# Designing a minibinder against a Lacticaseibacillus helix-turn-helix protein

The target was an HTH cro/C1-type domain-containing protein from Lacticaseibacillus.

Target sequence: MARVNAERLADLRHEQPKTRQVDIAKMLGIGTSTYSMYEQGLREPDDETKIKIAQYFHVSVDYLVGNSDLRTPHPTRSIDTELTALRHQLRDTSAKPMYHGQELTAPVRKSLAALLDGVVSAADALTENDD

Starting binder sequence: MENLSPAEREELFLKVVDKFQNSEDKEGYDEVADDFLNLLIQLIYLSGADDAQMDELDDADDKYYDEGMADEEFLNAFYEIFKKLIQ

The two are predicted to dock like this:
Amino acid sequence: MARVNAERLADLRHEQPKTRQVDIAKMLGIGTSTYSMYEQGLREPDDETKIKIAQYFHVSVDYLVGNSDLRTPHPTRSIDTELTALRHQLRDTSAKPMYHGQELTAPVRKSLAALLDGVVSAADALTENDD
Amino acid sequence: MENLSPAEREELFLKVVDKFQNSEDKEGYDEVADDFLNLLIQLIYLSGADDAQMDELDDADDKYYDEGMADEEFLNAFYEIFKKLIQ
Repeated sequence: MARVNAERLADLRHEQPKTRQVDIAKMLGIGTSTYSMYEQGLREPDDETKIKIAQYFHVSVDYLVGNSDLRTPHPTRSIDTELTALRHQLRDTSAKPMYHGQELTAPVRKSLAALLDGVVSAADALTENDD
Repeated sequence: MENLSPAEREELFLKVVDKFQNSEDKEGYDEVADDFLNLLIQLIYLSGADDAQMDELDDADDKYYDEGMADEEFLNAFYEIFKKLIQ
């Protein structure tokens, strides 16, 4: 697991203006001096402690160690499920899908649904293996 | 830190102690006081404190925040460890 980005860690705590280093240290079950050294880059937390820190600040470990600029990991998505749900929303005459604050008209919804059908067909073809 | 003589390190330490003692919001959350404590911890660690000495700092820190130790008593605990390191 990569090293904690000490500057990023300190920034996360400073975003919580009522949170002292001692408060975080007590939550982690470590000494305040040890936590202070994590924020200064003078000591590296173990992997369990990295996970606890990330959980406390509601960020990913990858963000905490500087491997990602995304604070939370992008969840694994079932793209086929999401495309199916959107296609149904566009076809549902009782739905009122909005785009930039405007309701999509029926002709526009029909055209977008057709385009998404093509996208799904392309995705199926591009992911199709011999098996 | 490595460019400072022991006397220069002690002068810096005592200056940071004075800044902490004169901080208006030692228990506030946007405060400069945590920055001064970080500098004291850094001076002690980089002066060669071992794990047992860092545990002594943590014990003093716990007493200060949990038991209402006086500022002077708290800072003196840090200073006593620091003095041993710069001898």

Every structure and every effect on binding described here was predicted by computer, and none was measured.

## 1. I41→V

The substitution I41→V, in the binder's second helix, weakened predicted binding. Valine keeps isoleucine's branched, nonpolar character but is one carbon smaller. Neither design could be placed reliably on the target, so no contact explained the loss. The starting design remained the parent, the best design so far.

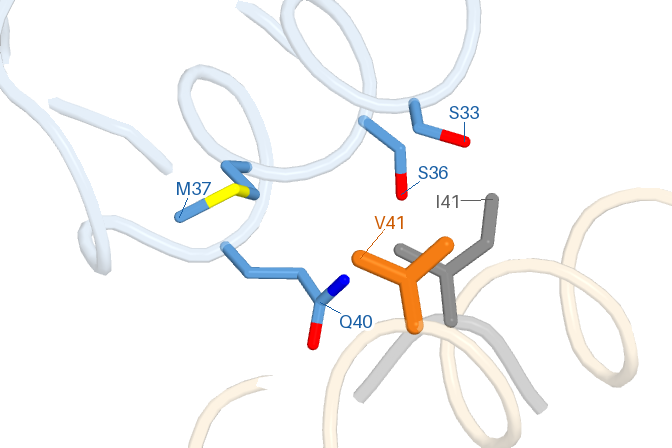
I41→V near target S33, S36, M37 and Q40, with the old side chain in gray, the new one in orange and target residues in blue. Each close-up shows one of several predicted models, with close polar atoms joined by dashes; a bond that most other predictions lack is treated as absent in the text.

## 2. D58→Y

Predicted binding was weaker with D58→Y, which exchanged a small acid in the binder's third helix for a large aromatic ring. The binding arrangement was uncertain before and after, leaving the cause unknown. The parent kept D58.

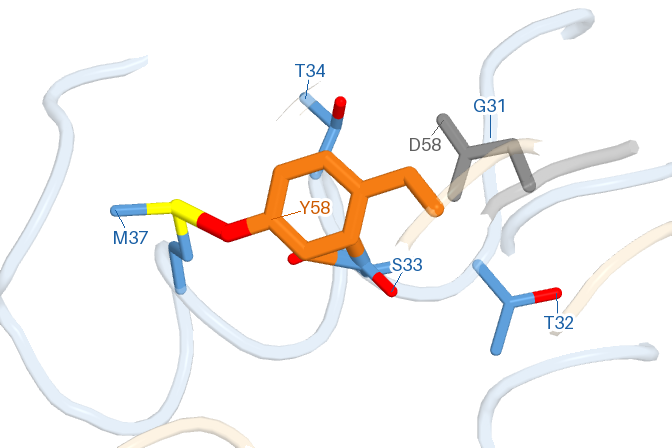
D58→Y with target G31, T32, S33, T34 and M37.

## 3. I41→L

I41→L left predicted binding about the same and was not adopted. Leucine matches isoleucine in size and differs in where it branches. Beside the result for valine, this suggested that nonpolar bulk mattered more than exact shape, though there were no dependable contacts to support the idea.

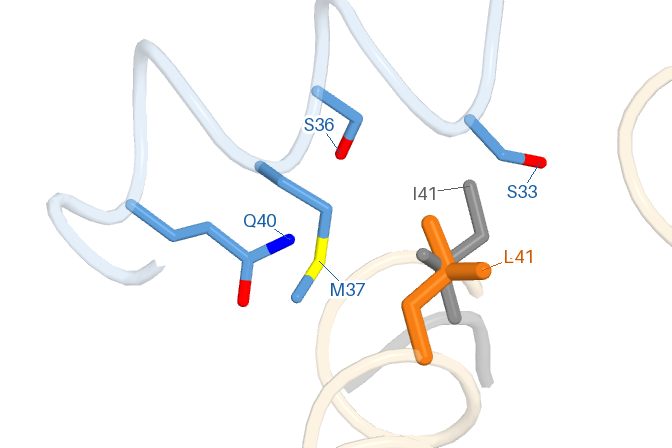
I41→L beside target S33, S36, M37 and Q40.

## 4. I41→Q

With I41→Q, predicted binding became weaker. Glutamine put a polar amide where the binder had carried only hydrocarbon. That fitted a preference for a sizeable nonpolar residue, but the complex was still too uncertain to show why. Isoleucine stayed.

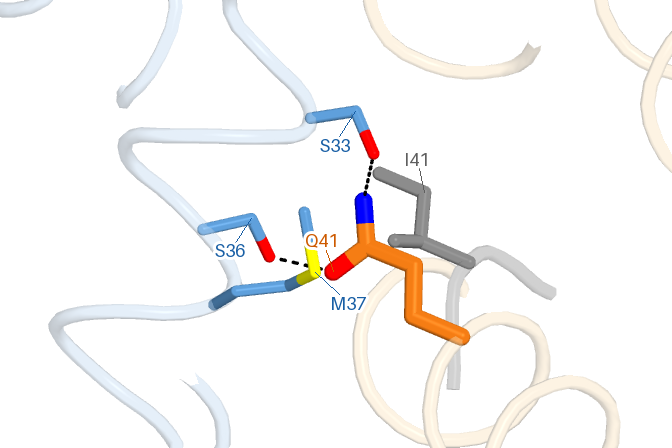
I41→Q alongside target S33, S36 and M37.

## 5. K63→A

K63→A made no real difference to predicted binding. It removed a long, positively charged side chain from the binder's third helix. With neither version convincingly docked, the result said little about this position's role, and the parent was unchanged.

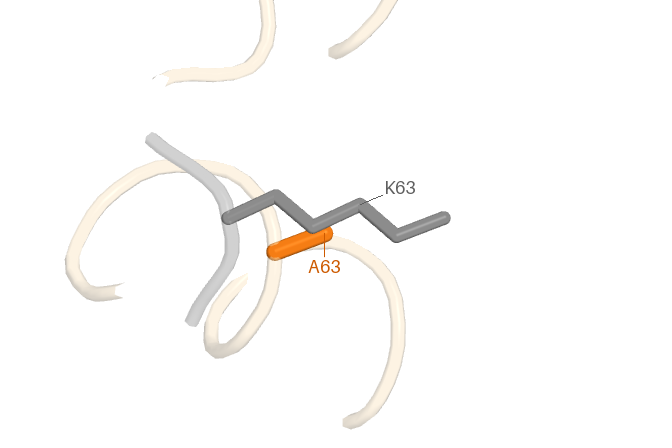
K63→A, with no target residue close enough to be drawn.

## 6. N38→H

N38→H, in the binder's second helix, gave weaker predicted binding. Both side chains can form hydrogen bonds, but histidine's ring is bulkier and holds its polar atoms in different places. No trustworthy contacts were available to tell whether that mattered. N38 was retained.

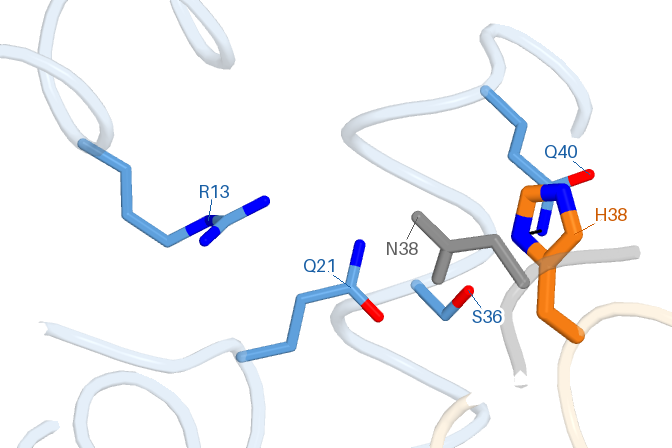
N38→H among target R13, Q21, S36 and Q40.

## 7. E27→L

Predicted binding hardly moved with E27→L, which replaced an acid in a binder loop with a nonpolar side chain. The binder still had no well-defined position on the target, and the substitution was dropped.

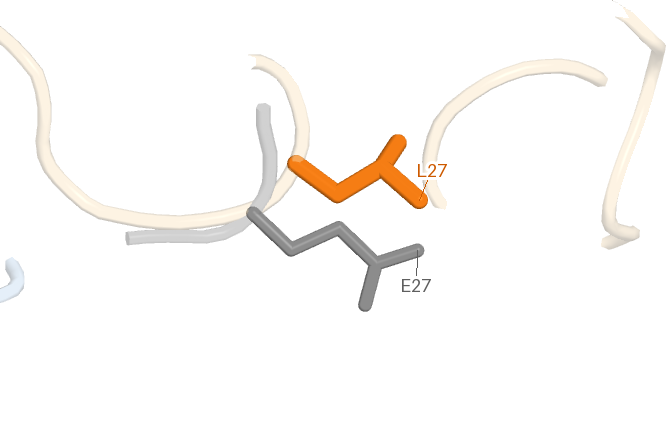
E27→L, with no target residue within drawing range.

## 8. Y45→E

Y45→E made predicted binding weaker. It replaced an aromatic ring late in the binder's second helix with a flexible, negatively charged side chain. Either the lost ring or the added charge could have been responsible, since neither complex was modelled reliably. The parent stood.

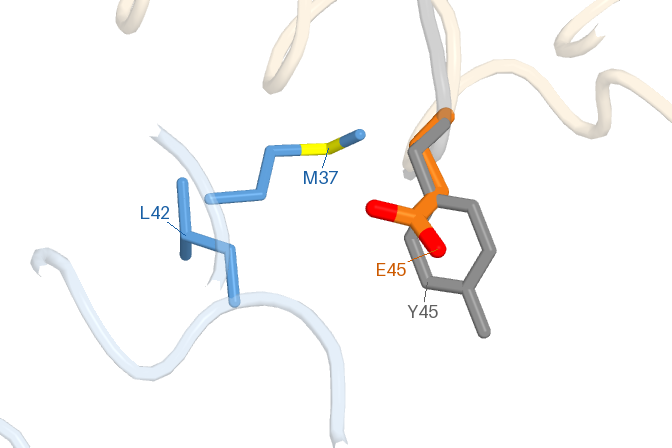
Y45→E near target M37 and L42, with the old binder laid onto the new pose.

## 9. D58→Q

Weaker predicted binding followed D58→Q, and it was set aside. Glutamine is polar like aspartate, but longer and uncharged. As tyrosine had also fared worse, the position may have favored a short side chain, a negative charge or both. The uncertain structures could not decide the matter.

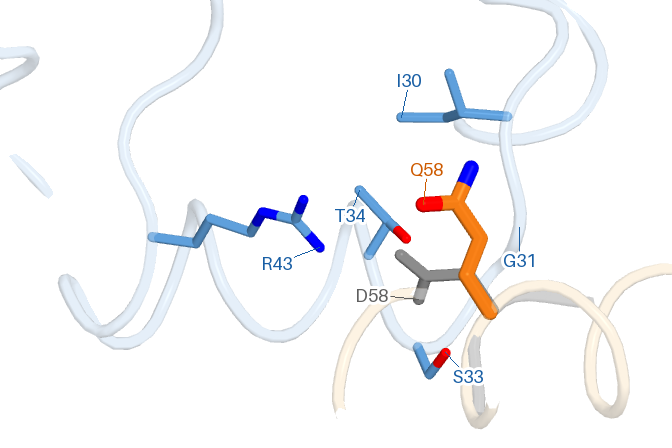
D58→Q near target I30, G31, S33, T34 and R43, with the old binder superimposed on the new pose.

## 10. Y45→H

Y45→H made predicted binding much stronger. The tyrosine design had lacked a reliable placement, whereas this one settled onto the target, with binder H45 resting against L42 in a target loop.

Histidine keeps a flat ring but is smaller than tyrosine and, unlike glutamate, is usually uncharged. A plausible inference from all three residues was that a compact ring suited the space beside this nonpolar leucine. The H45 design became the parent.

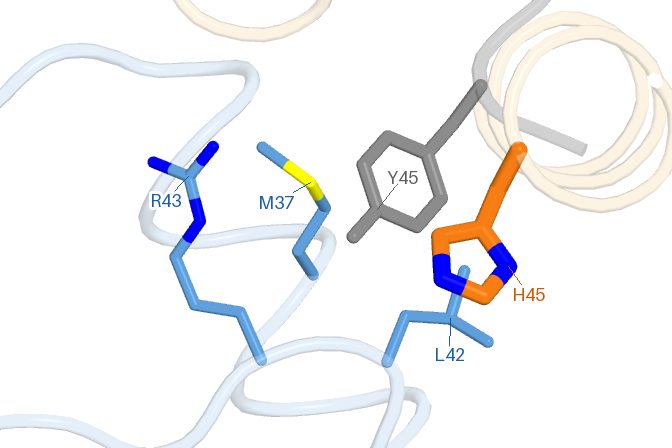
Y45→H with target M37, L42 and R43.

## 11. M54→Y

Predicted binding weakened with M54→Y, in the binder's third helix. Methionine had lain against target M37. Tyrosine kept that contact and also reached target R43, while the salt bridge between binder D55 and that arginine disappeared.

The hydroxyl-tipped ring may have disturbed the arginine or been poorly accommodated itself. Touching more of the target had not helped, and the parent kept M54.

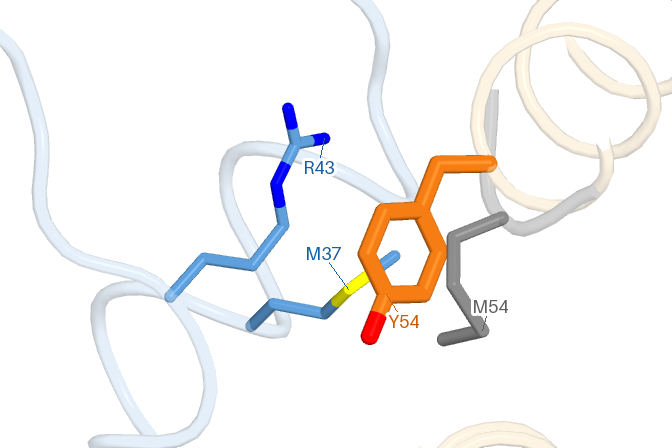
M54→Y next to target M37 and R43.

## 12. I41→Q

Made this time in the parent carrying H45, I41→Q left predicted binding far weaker. Binder I41 had sat against S33 in a target helix. With glutamine, the whole binder lost its dependable placement.

Serine is polar, but that did not make a polar neighbor suitable. Isoleucine probably supplied a close-fitting nonpolar surface that the flexible amide could not, in line with the earlier results for glutamine, valine and leucine. I41 was kept.

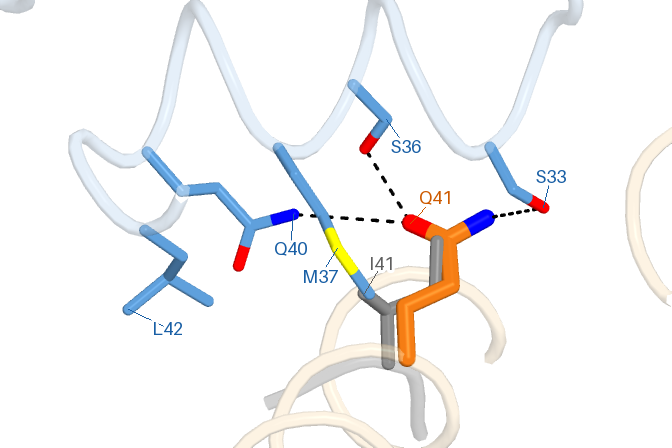
I41→Q amid target S33, S36, M37, Q40 and L42.

## 13. M54→F

M54→F strengthened predicted binding and joined H45 in the parent. Like methionine, phenylalanine lay against target M37, but the surrounding interface shifted. Binder I41 now touched target M37 too, binder D51 pressed against target R43, and binder D61 gained a hydrogen bond to the backbone of target T32. Binder D34 lost its hold on target R13 and Q21.

Aromatic rings often pair well with methionine's polarizable sulfur. Because phenylalanine differs from tyrosine only in lacking the hydroxyl, that group was the likely liability in round 11.

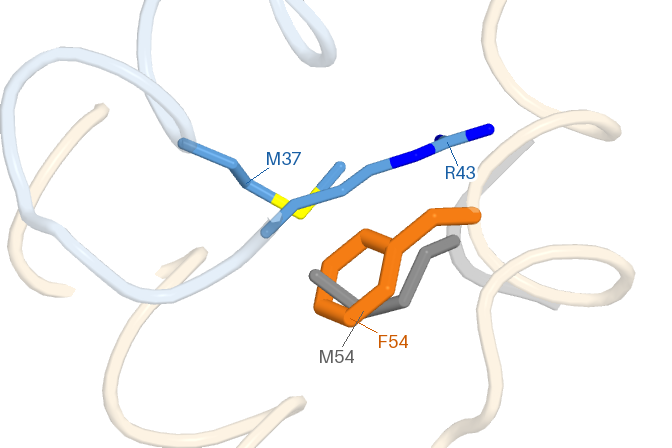
M54→F beside target M37 and R43.

## 14. L37→H

Predicted binding was stronger with L37→H, in the binder's second helix. Leucine had made no consistent contact with the target, while histidine nestled against target T32 and S33. Binder D34 also recovered its salt bridge to target R13 and its contacts with target Q21, including a backbone hydrogen bond.

In exchange, binder I41 left target M37, binder D51 lost its close packing with target R43, and binder D55 lost its salt bridge to that arginine. A polar ring plausibly suited the small, hydroxyl-bearing threonine and serine, although the gain could also have come from the wider rearrangement. H37 was carried forward with H45 and F54.

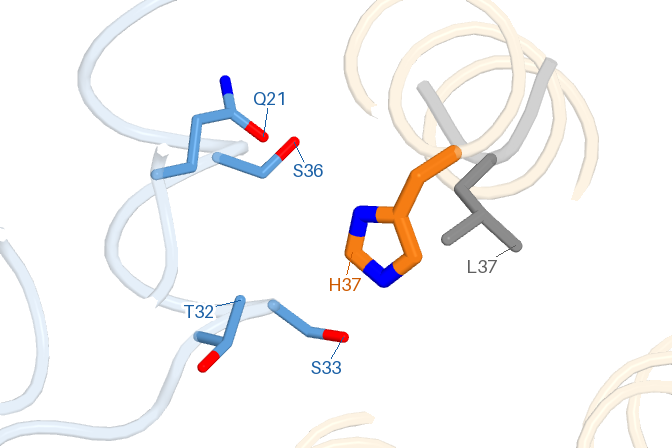
L37→H with target Q21, T32, S33 and S36.

## 15. S5→T

S5→T had essentially no effect on predicted binding. It added a methyl group in a loop near the binder's N-terminus, where neither residue engaged the target consistently. The parent retained serine.

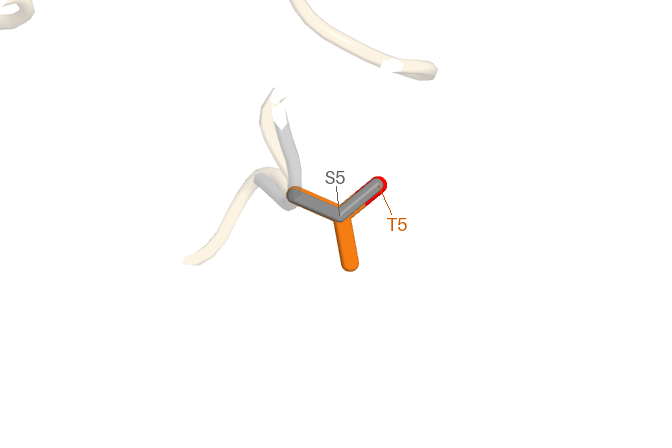
S5→T, with no target residue near enough to appear.

## 16. Q42→R

Predicted binding stayed about level with Q42→R, in the binder's second helix. Glutamine had only grazed target Q40 and L42, and the longer arginine lay more fully against target L42. The extra contact brought no clear benefit, perhaps because a leucine offers nothing to a positive charge. The substitution was not kept.

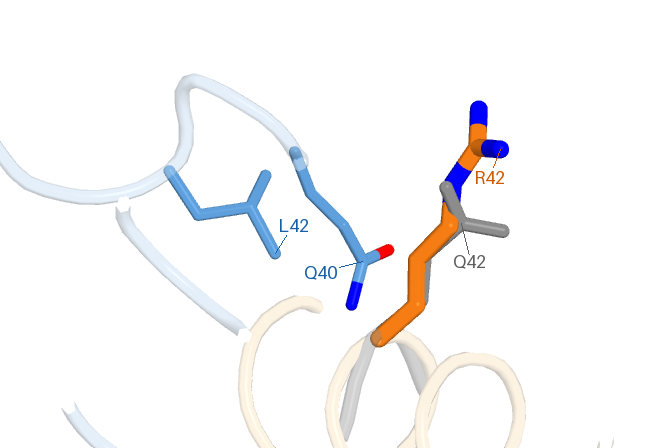
Q42→R near target Q40 and L42.

## 17. D34→M

D34→M led to much weaker predicted binding. From the binder's second helix, aspartate had formed a salt bridge with target R13, touched target Q21 and accepted a hydrogen bond from its backbone. Methionine still touched both residues but made neither polar bond, and binder H37 lost contact with target S33.

This site seemed to need the carboxylate's charge and hydrogen bonding. Round 13 had improved despite losing the D34 contacts, so part of the cost here may have come from placing a nonpolar group against polar partners, or from unsettling H37. The parent kept D34.

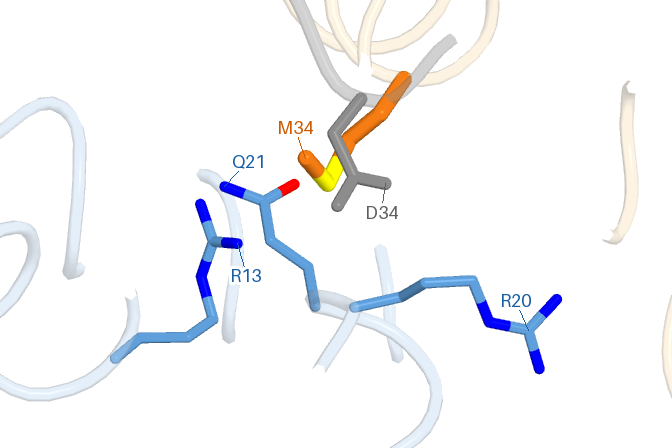
D34→M among target R13, R20 and Q21.

## 18. D51→E

With D51→E, in the binder's third helix, predicted binding was nearly unchanged. Aspartate had formed a salt bridge with target R43, which the longer glutamate only brushed. That bridge probably contributed little, or the retained negative charge was enough. The parent was left as it was.

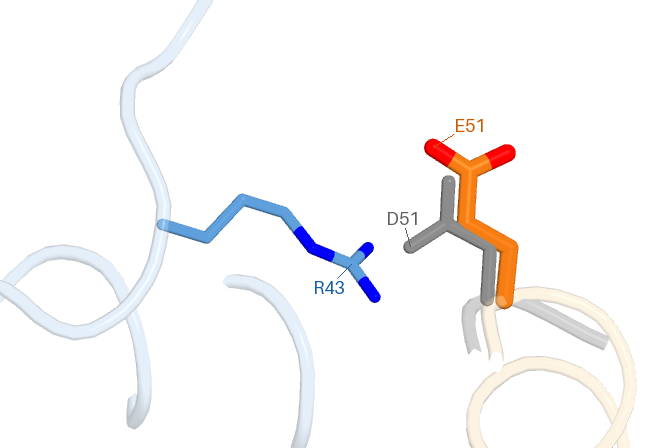
D51→E next to target R43.

## What the target wants from a binder

The best design came from round 14 and carried L37→H + Y45→H + M54→F. Its predicted binding was far stronger than that of the starting design, and its interface was modelled with confidence.

Final binder sequence: MENLSPAEREELFLKVVDKFQNSEDKEGYDEVADDFHNLLIQLIHLSGADDAQFDELDDADDKYYDEGMADEEFLNAFYEIFKKLIQ

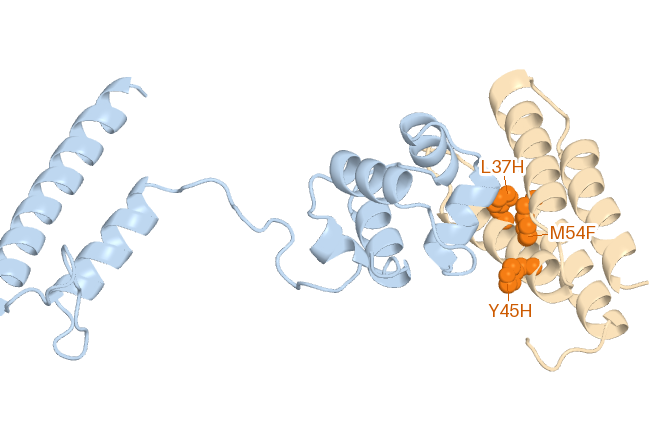
The whole final complex, with the target in pale blue, the binder in pale orange and the side chains that differ from the start as orange spheres.

The binder's second and third helices carried most of the interface. On the second, the predictions favored an acid at 34 facing target R13 and Q21, histidine at 37 against target T32 and S33, a sizeable nonpolar residue at 41 against target S33, and a compact ring at 45 beside target L42. On the third, they favored phenylalanine at 54 against target M37.

Short polar residues completed the center. Binder N38 hydrogen-bonded to target Q21, S36 and Q40, and binder D58 to the backbone of target S33 and T34 and the side chain of T34. Larger replacements at both positions weakened predicted binding, though they were tried only before the binder had a reliable placement.

Other contacts were never tested by substitution. Binder D61 hydrogen-bonded to target S33, binder D66 formed a salt bridge with target K26, and binder Y65 lay against target V22. Binder Y29 met target K18 and R20, and binder E31 met target H14.

The predictions argued against methionine at binder position 34, glutamine or the smaller valine at 41, glutamate or tyrosine at 45, and a hydroxyl on the ring at 54. Either acid served at 51, and arginine at 42 added contact without benefit. Overall, they favored close-fitting rings at the target's exposed leucine and methionine, with short polar and acidic side chains facing its arginines and backbone.